User: Which surface of this flavin reductase like domain-containing protein from Nocardioidaceae does the nanobody cover?

Target: MPAAEARAAERRAERFRDVLGHYASGVTVVATVVDGEPVGMTCQSFMSVSLEPPLVAFLPTRESRTFAAIEETGIFCVSFLAAEQSEISDQLAGPGEDKFAGLEWRPTVGTGSPVLDGAVGHVDCRLDAVHEAGDHVIVVGRVVGLDAGDERAPLLYHRGRYVTTRD

Starting nanobody: QVQLVESGGGLVQAGGSLRLSCAASGYSISDYNMGWFRQAPGKEREGVAAMIRNWPSPLYADSVKGRFTISRDKGKNTVYLQMDSLKPEDTATYYCAAWRTSRGSRAEYQWGQGTQVTVSS

Backbone model:
């Protein structure tokens, strides 16, 4: 790719990320388990989909290792992080293996998927469907359990910074 | 061929107790996650209690903690759900399930036929 075209493409991507960063999001960890070992990632693209049946979704890249693991296992849990859990978010967003080192988690009752201790809530899912969407996929989960933790402020992400709600 | 057969359901008054049994054949329960799920009419099936393979303690949905106890008898290859202090909202069909995850294969849930639990006020 010629240098001028590469710089233009970089500016377009930068603009895209900048504008989209104004849309504040919750911060979650999506995780599955393979032979007792947790596999997971930080995810901001979580949403509810349906009440009946109860469906949720998240949008990983096609190359996500966590998505590949979920496609194999057919189960996952989404933990909604609390405001004080930004270091967990950074760890699970990072590259490499053994991203759960030092983290406290337990299996969920419905799937055995990892839920992070201290999360403000979680949904426990069986994989329902996967749809292609450009360089990402839409992963739909069917909820087989859910819970809310103690009243805690949520971890949010806005314009490149972790934030939370005001009371 | 693997099979799960539940028994022990019935009609009980609020505050009462029931014990459900799930006899497994065709495989060892020690090799699987074993759990109880329930489904009320018009609702999705939800996890109630589980023994996760390689996890040291049983797990419970918050709605049943302190009231329900999951256990197993390896010699009889059977899983139990002791349900105490039953409430009308516990009314559902209860299903025994076995599942596991292994490399190269999707978790497949094996289900029993279900047993009805009805709690009258």
């Amino acid at each position: 790719m010629p240098a001028a075209e590469a710089r233009a493409a970089e500016r377009r991507a930068e603009r895209f990320r900048d504008v989209l960063g104004h849309y504040a999001s919750g911060v979650t960890v999506v995780a599955t388990v393979v032979d007792g070992e947790p596999v997971g990632m930080t995810c901001q693209s979580f949403m509810s989909v349906s009440l009946e049946p109860p469906l949720v979704a998240f949008l990983p890249t096609r190359e996500s290792r966590t998505f590949a693991a979920i496609e194999e296992t057919g189960i996952f849990c989404v933990s909604f992080l609390a405001a004080e859990q930004s270091e967990i978010s950074d760890q699970l967003a990072g590259p490499g293996e053994d991203k759960f080192a030092g983290l406290e988690w337990r299996p969920t009752v419905g799937t055995g998927s990892p839920v992070l201790d201290g999360a403000v809530g979680h949904v426990d899912c069986r994989l329902d469907a996967v749809h292609e969407a450009g360089d990402h996929v839409i992963v739909v989960g069917r909820v087989v359990g859910l819970d809310a933790g103690d009243e805690r402020a949520p971890l949010l992400y806005h314009r490149g910074r972790y934030v939370t709600t005001r009371d | 061929q693997v099979q799960l057969v539940e028994s022990g359901g019935g009609l009980v008054q609020a505050g009462g107790s029931l014990r459900l049994s799930c006899a497994a054949s065709g495989y060892s329960i020690s090799d699987y996650n074993m759990g109880w799920f329930r489904q009320a009419p018009g609702k999705e099936r939800e996890g109630v209690a589980a023994m996760i393979r390689n996890w040291p303690s049983p797990l419970y949905a918050d709605s049943v903690k302190g009231r329900f106890t999951i256990s197993r008898d390896k010699g009889k290859n059977t899983v139990y759900l002791q349900m105490d202090s039953l409430k009308p909202e516990d009314t559902a069909t209860y299903y025994c399930a076995a599942w596991r995850t292994s490399r190269g294969s999707r978790a497949e849930y094996q289900w029993g036929q279900g047993t009805q639990v009805t709690v009258s006020s």

Model: It covers the target's strand and loop from W105 to G112, plus a neighboring patch around E71 to I75. Numbering runs sequentially along each chain, without an antibody scheme. All structures and binding effects here are predictions, not experimental findings.

User: What do the binder substitutions A to S at position 50 and S to D at position 102 do?

Model: They are predicted to boost binding, and become part of the running best. In CDR2, S50 still touches target V109 and adds a hydrogen bond to its backbone. In CDR3, D102 sits near the like-charged target D35. The new bond plausibly explains the gain, though neither substitution is tested alone.

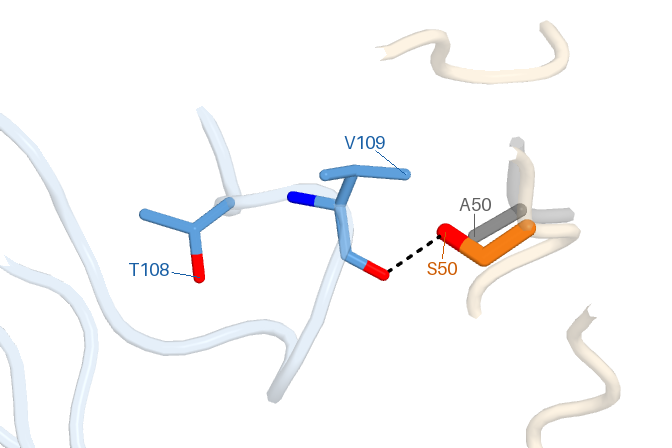
A to S at position 50 beside target T108 and V109, with the old side chain gray, the new orange and the target blue. Here and below, any dashes link polar atoms that lie close in one sampled model; a bond that most other predictions lack is treated as absent in the text.

User: What about S to D at position 50 with D to R at position 102?

Model: This trial ranks far lower. No reliable pose emerges, so I can only infer that a carboxylate is poorly tolerated against target V109.

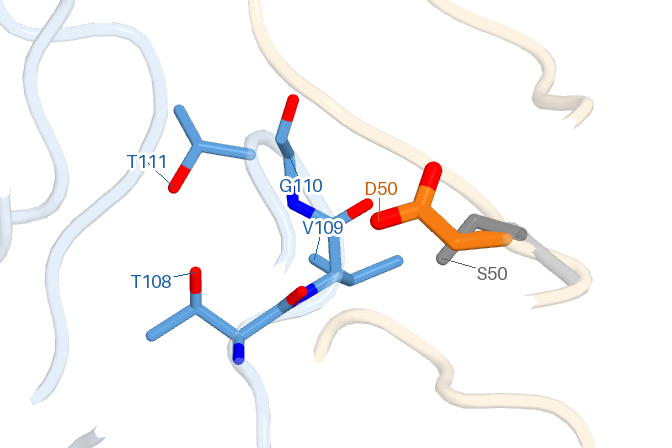
S to D at position 50, overlaid on the earlier pose near target T108 to T111.

User: And S to A at position 50 with W to G at position 55?

Model: The pair is predicted to destabilize the complex greatly, leaving no dependable pose. The starting binder docks with alanine at 50, so suspicion falls on losing W55, whose broad ring lies against target W105, R106 and P107.

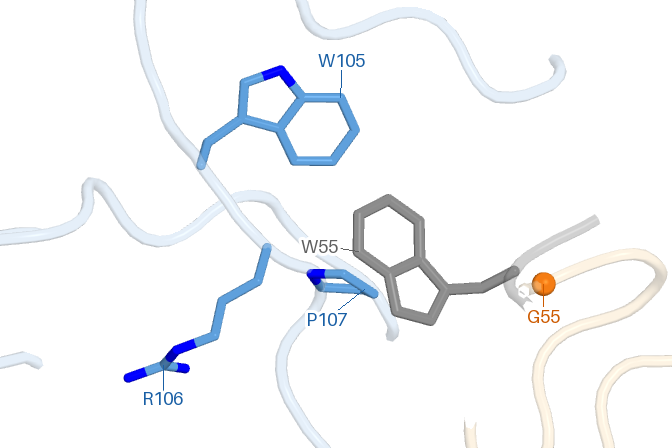
W to G at position 55, overlaid on the earlier pose beside target W105, R106 and P107.

User: How do R to L at position 103 and R to H at position 106 fare?

Model: They rank lower. Binder L103 loses arginine's contact with target V34. Binder H106 trades a backbone bond with target E72 for a bond to E71 and contacts with G74 and L127, apparently without making up the losses.

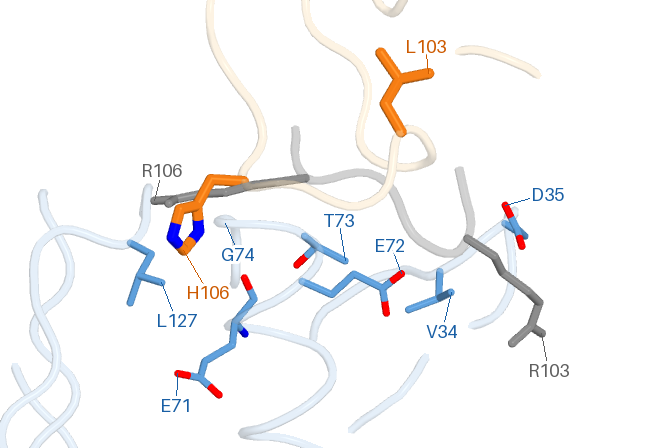
R to L at position 103 and R to H at position 106, with target V34, E71 and L127.

User: What follows from T to Y at position 101 and G to L at position 104?

Model: Binding is predicted to diminish. Binder Y101 bonds to the target backbone from V33 to D35 but gives up threonine's contact with I75. Binder L104 finds no lasting partner, perhaps leaving a greasy side chain exposed.

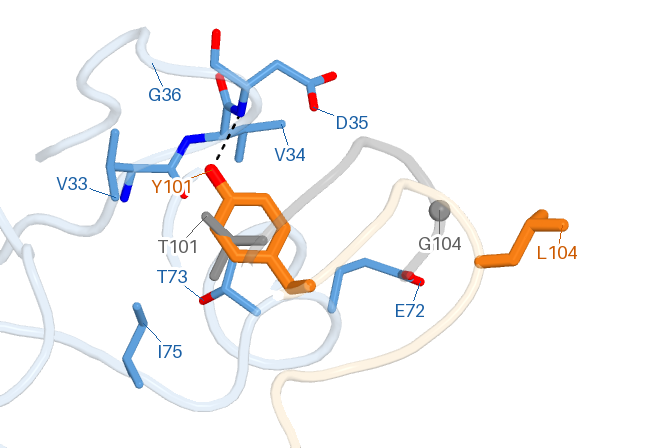
T to Y at position 101 and G to L at position 104, with target V33, E72 and I75.

User: And L to F at position 59 with R to L at position 103?

Model: That ranks far lower. Binder F59 touches target R106 and P107 but loses V109, while binder L103 only grazes target D35. The ring may fit poorly where leucine spans P107 and V109, though both substitutions could contribute.

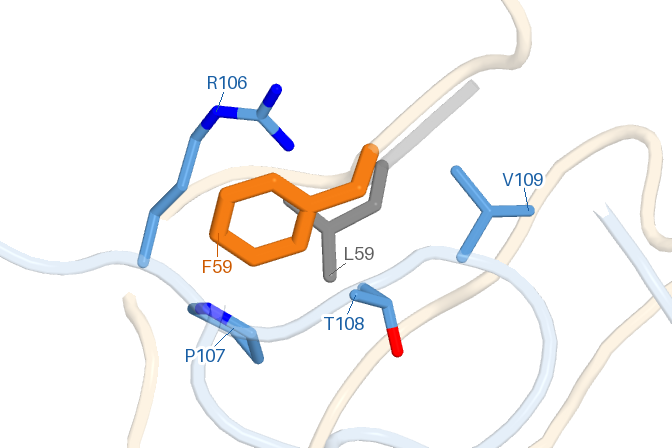
L to F at position 59 beside target R106 to V109.

User: What about I to S at position 52 and S to R at position 105?

Model: They are predicted to diminish binding sharply, and the binder cannot be placed with confidence. Its I52 rests against target P107 and G112, a nonpolar contact that small, polar serine probably cannot replace.

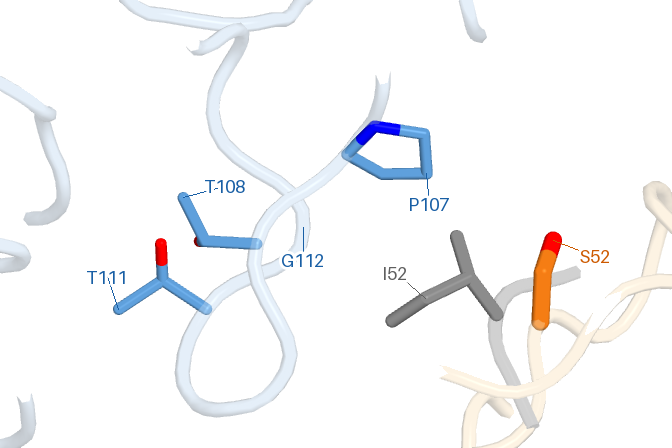
I to S at position 52, overlaid on the earlier pose near target P107 and G112.

User: How about L to V at position 59 and G to K at position 104?

Model: This pair is predicted to stabilize the complex and joins the running best. Binder V59 still spans target P107 and V109, and K104 brushes the acidic target E71 and E72. Binder S105 and A107 gain backbone hydrogen bonds to target E71 and R126, respectively. However, binder E44 loses its salt bridge to target R142, and bonds to target V144 and V33 disappear. The benefit may come from this overall resettling.

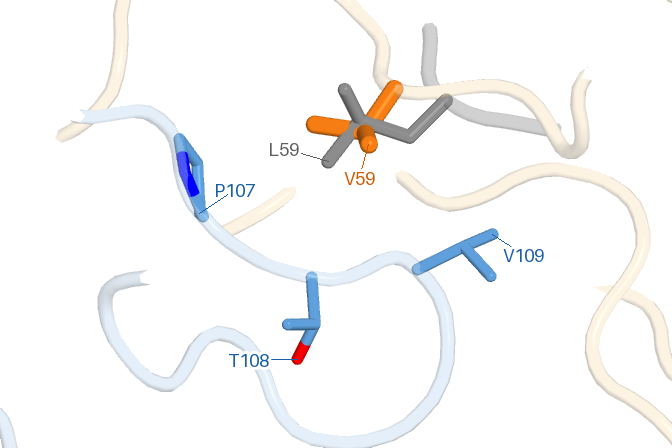
L to V at position 59 beside target P107 to V109.

User: What do I to L at position 52 and W to R at position 55 do?

Model: The design ranks far lower. Binder L52 keeps the same partners, but R55 loses contact with target R106, possibly through charge repulsion. The new bonds to target E71 and R126 also vanish.

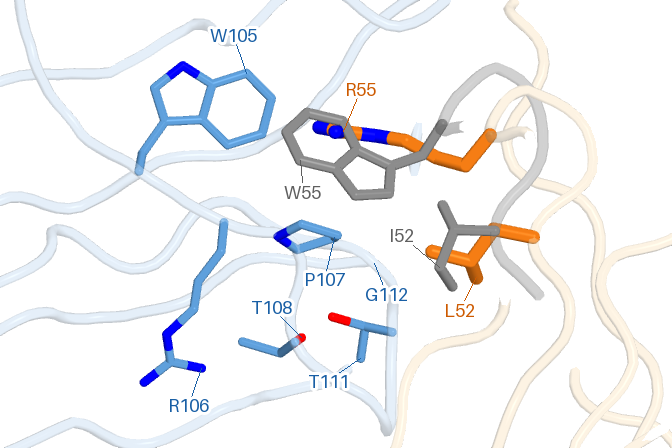
I to L at position 52 and W to R at position 55, with target W105 to P107 and G112.

User: And S to I at position 50 with D to Q at position 102?

Model: Predicted binding diminishes greatly. Binder I50 touches target V109 but has no hydroxyl to bond with its backbone, and binder W55, T101 and A107 also lose contacts. Position 102 only skims target E72 either way, making 50 the likelier cause.

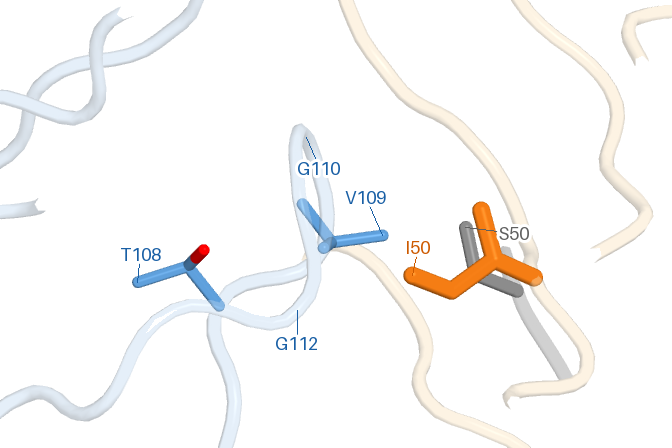
S to I at position 50 beside target V109 and G110.

User: What about R to G at position 103 and Y to R at position 109?

Model: This trial ranks lower. Binder R109 retains the bond to target G110's backbone but loses tyrosine's contact with target R126, which probably suits a ring better than another positive charge. Binder position 103 remains peripheral.

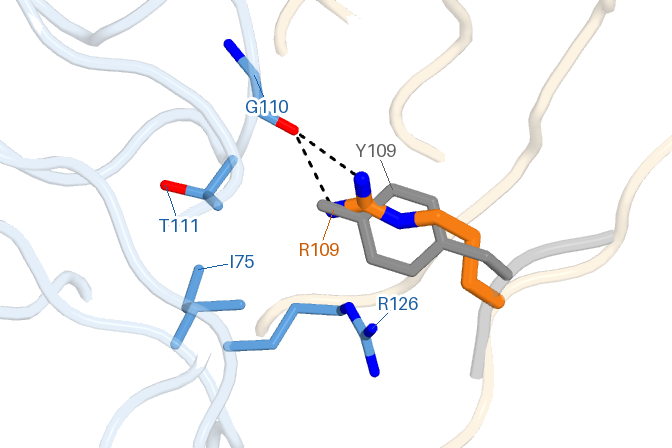
Y to R at position 109 beside target G110 and R126.

User: How do S to F at position 50 and R to K at position 106 fare?

Model: They are predicted to destabilize the complex severely, with no trustworthy pose. Phenylalanine may crowd the target's V109 loop, and lysine might not preserve binder R106's bond to the backbone of target D128.

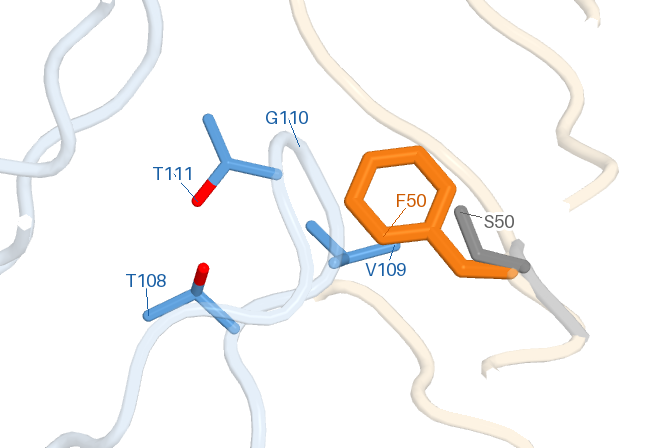
S to F at position 50, overlaid on the earlier pose near target T108 to T111.

User: And N to I at position 54 with K to R at position 104?

Model: That ranks far lower. Binder I54 settles against target G36, while R104 hardly reaches target E72. CDR3 exchanges its bonds to target E71 and R126 for bonds to E72 and T73. These contacts do not readily explain so large a drop.

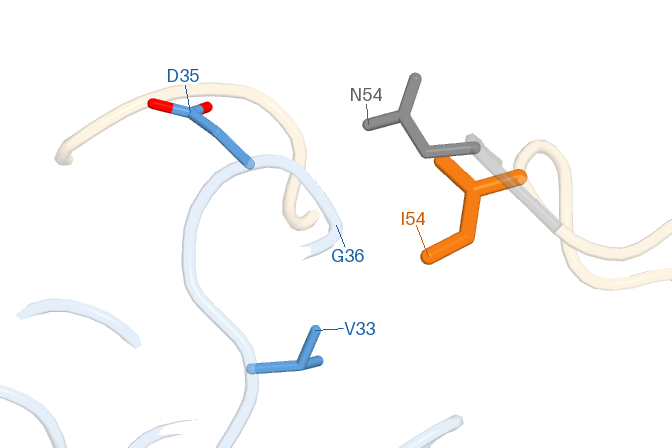
N to I at position 54 near target V33, D35 and G36.

User: What follows from W to N at position 99 and S to V at position 105?

Model: Binding is predicted to diminish steeply. Binder N99 loses tryptophan's packing against target G110 and T111, along with its bond to the T111 backbone. Binder V105 loses the backbone bond to target E71. Either loss could matter.

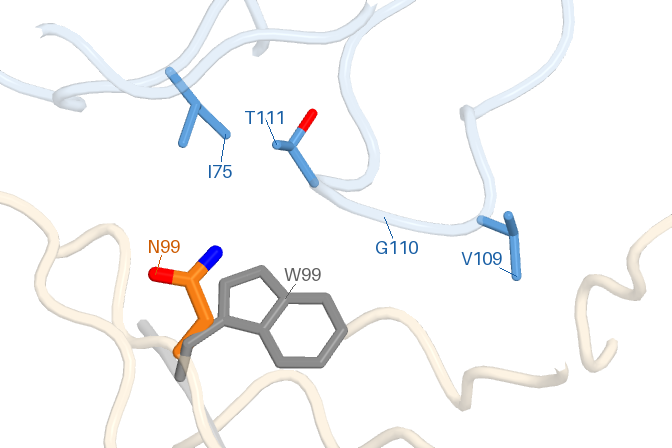
W to N at position 99 beside target I75, G110 and T111.

User: What about K to V at position 104 and S to Y at position 105?

Model: The pair ranks lower. Binder V104 has no stable contact, and Y105 merely brushes target E72. The salt bridge to target R142 returns, but apparently cannot offset losing the bonds to E71 and R126.

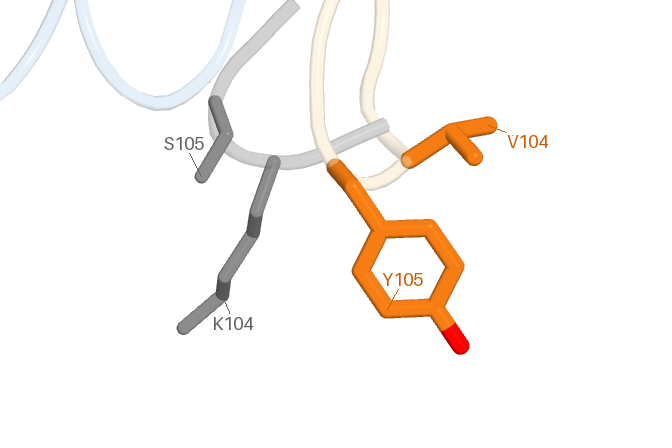
K to V at position 104 and S to Y at position 105, with the old binder overlaid on the new pose and no target residue near enough to draw.

User: Which design is best overall, and what does this target want?

Model: The best carries A to S at position 50, L to V at position 59, S to D at position 102 and G to K at position 104. It ranks higher than the start, with a confidently predicted interface.

Final nanobody: QVQLVESGGGLVQAGGSLRLSCAASGYSISDYNMGWFRQAPGKEREGVASMIRNWPSPVYADSVKGRFTISRDKGKNTVYLQMDSLKPEDTATYYCAAWRTDRKSRAEYQWGQGTQVTVSS

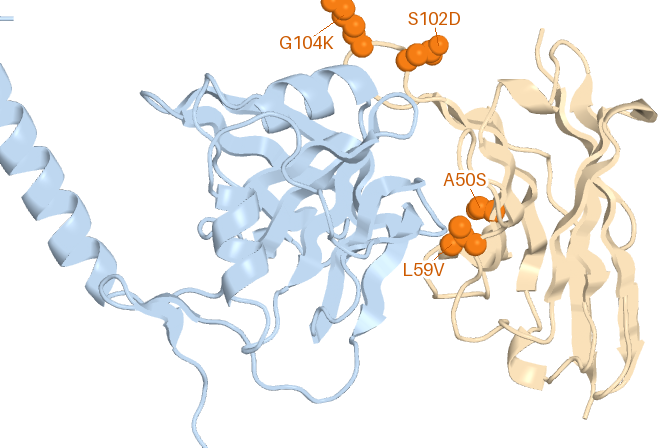
The final complex, with the target pale blue, the binder pale orange and side chains differing from the start as orange spheres.

Because substitutions come in pairs, individual preferences are inferences. In CDR2, the predictions favor a small hydrogen-bonding serine at 50 against target V109, with I52, aromatic W55 and a compact aliphatic residue at 59 around target P107. In CDR3, they favor W99 against target G110 and T111, T101 against target T73 and I75, and Y109 against target R126. They also favor K104 and S105, in a loop whose backbone bonds to target E71 and R126.

The predictions argue against bulk or charge at binder position 50, a ring at 59, large hydrophobic residues at 103 to 105, and replacing the aromatics at 55, 99 and 109.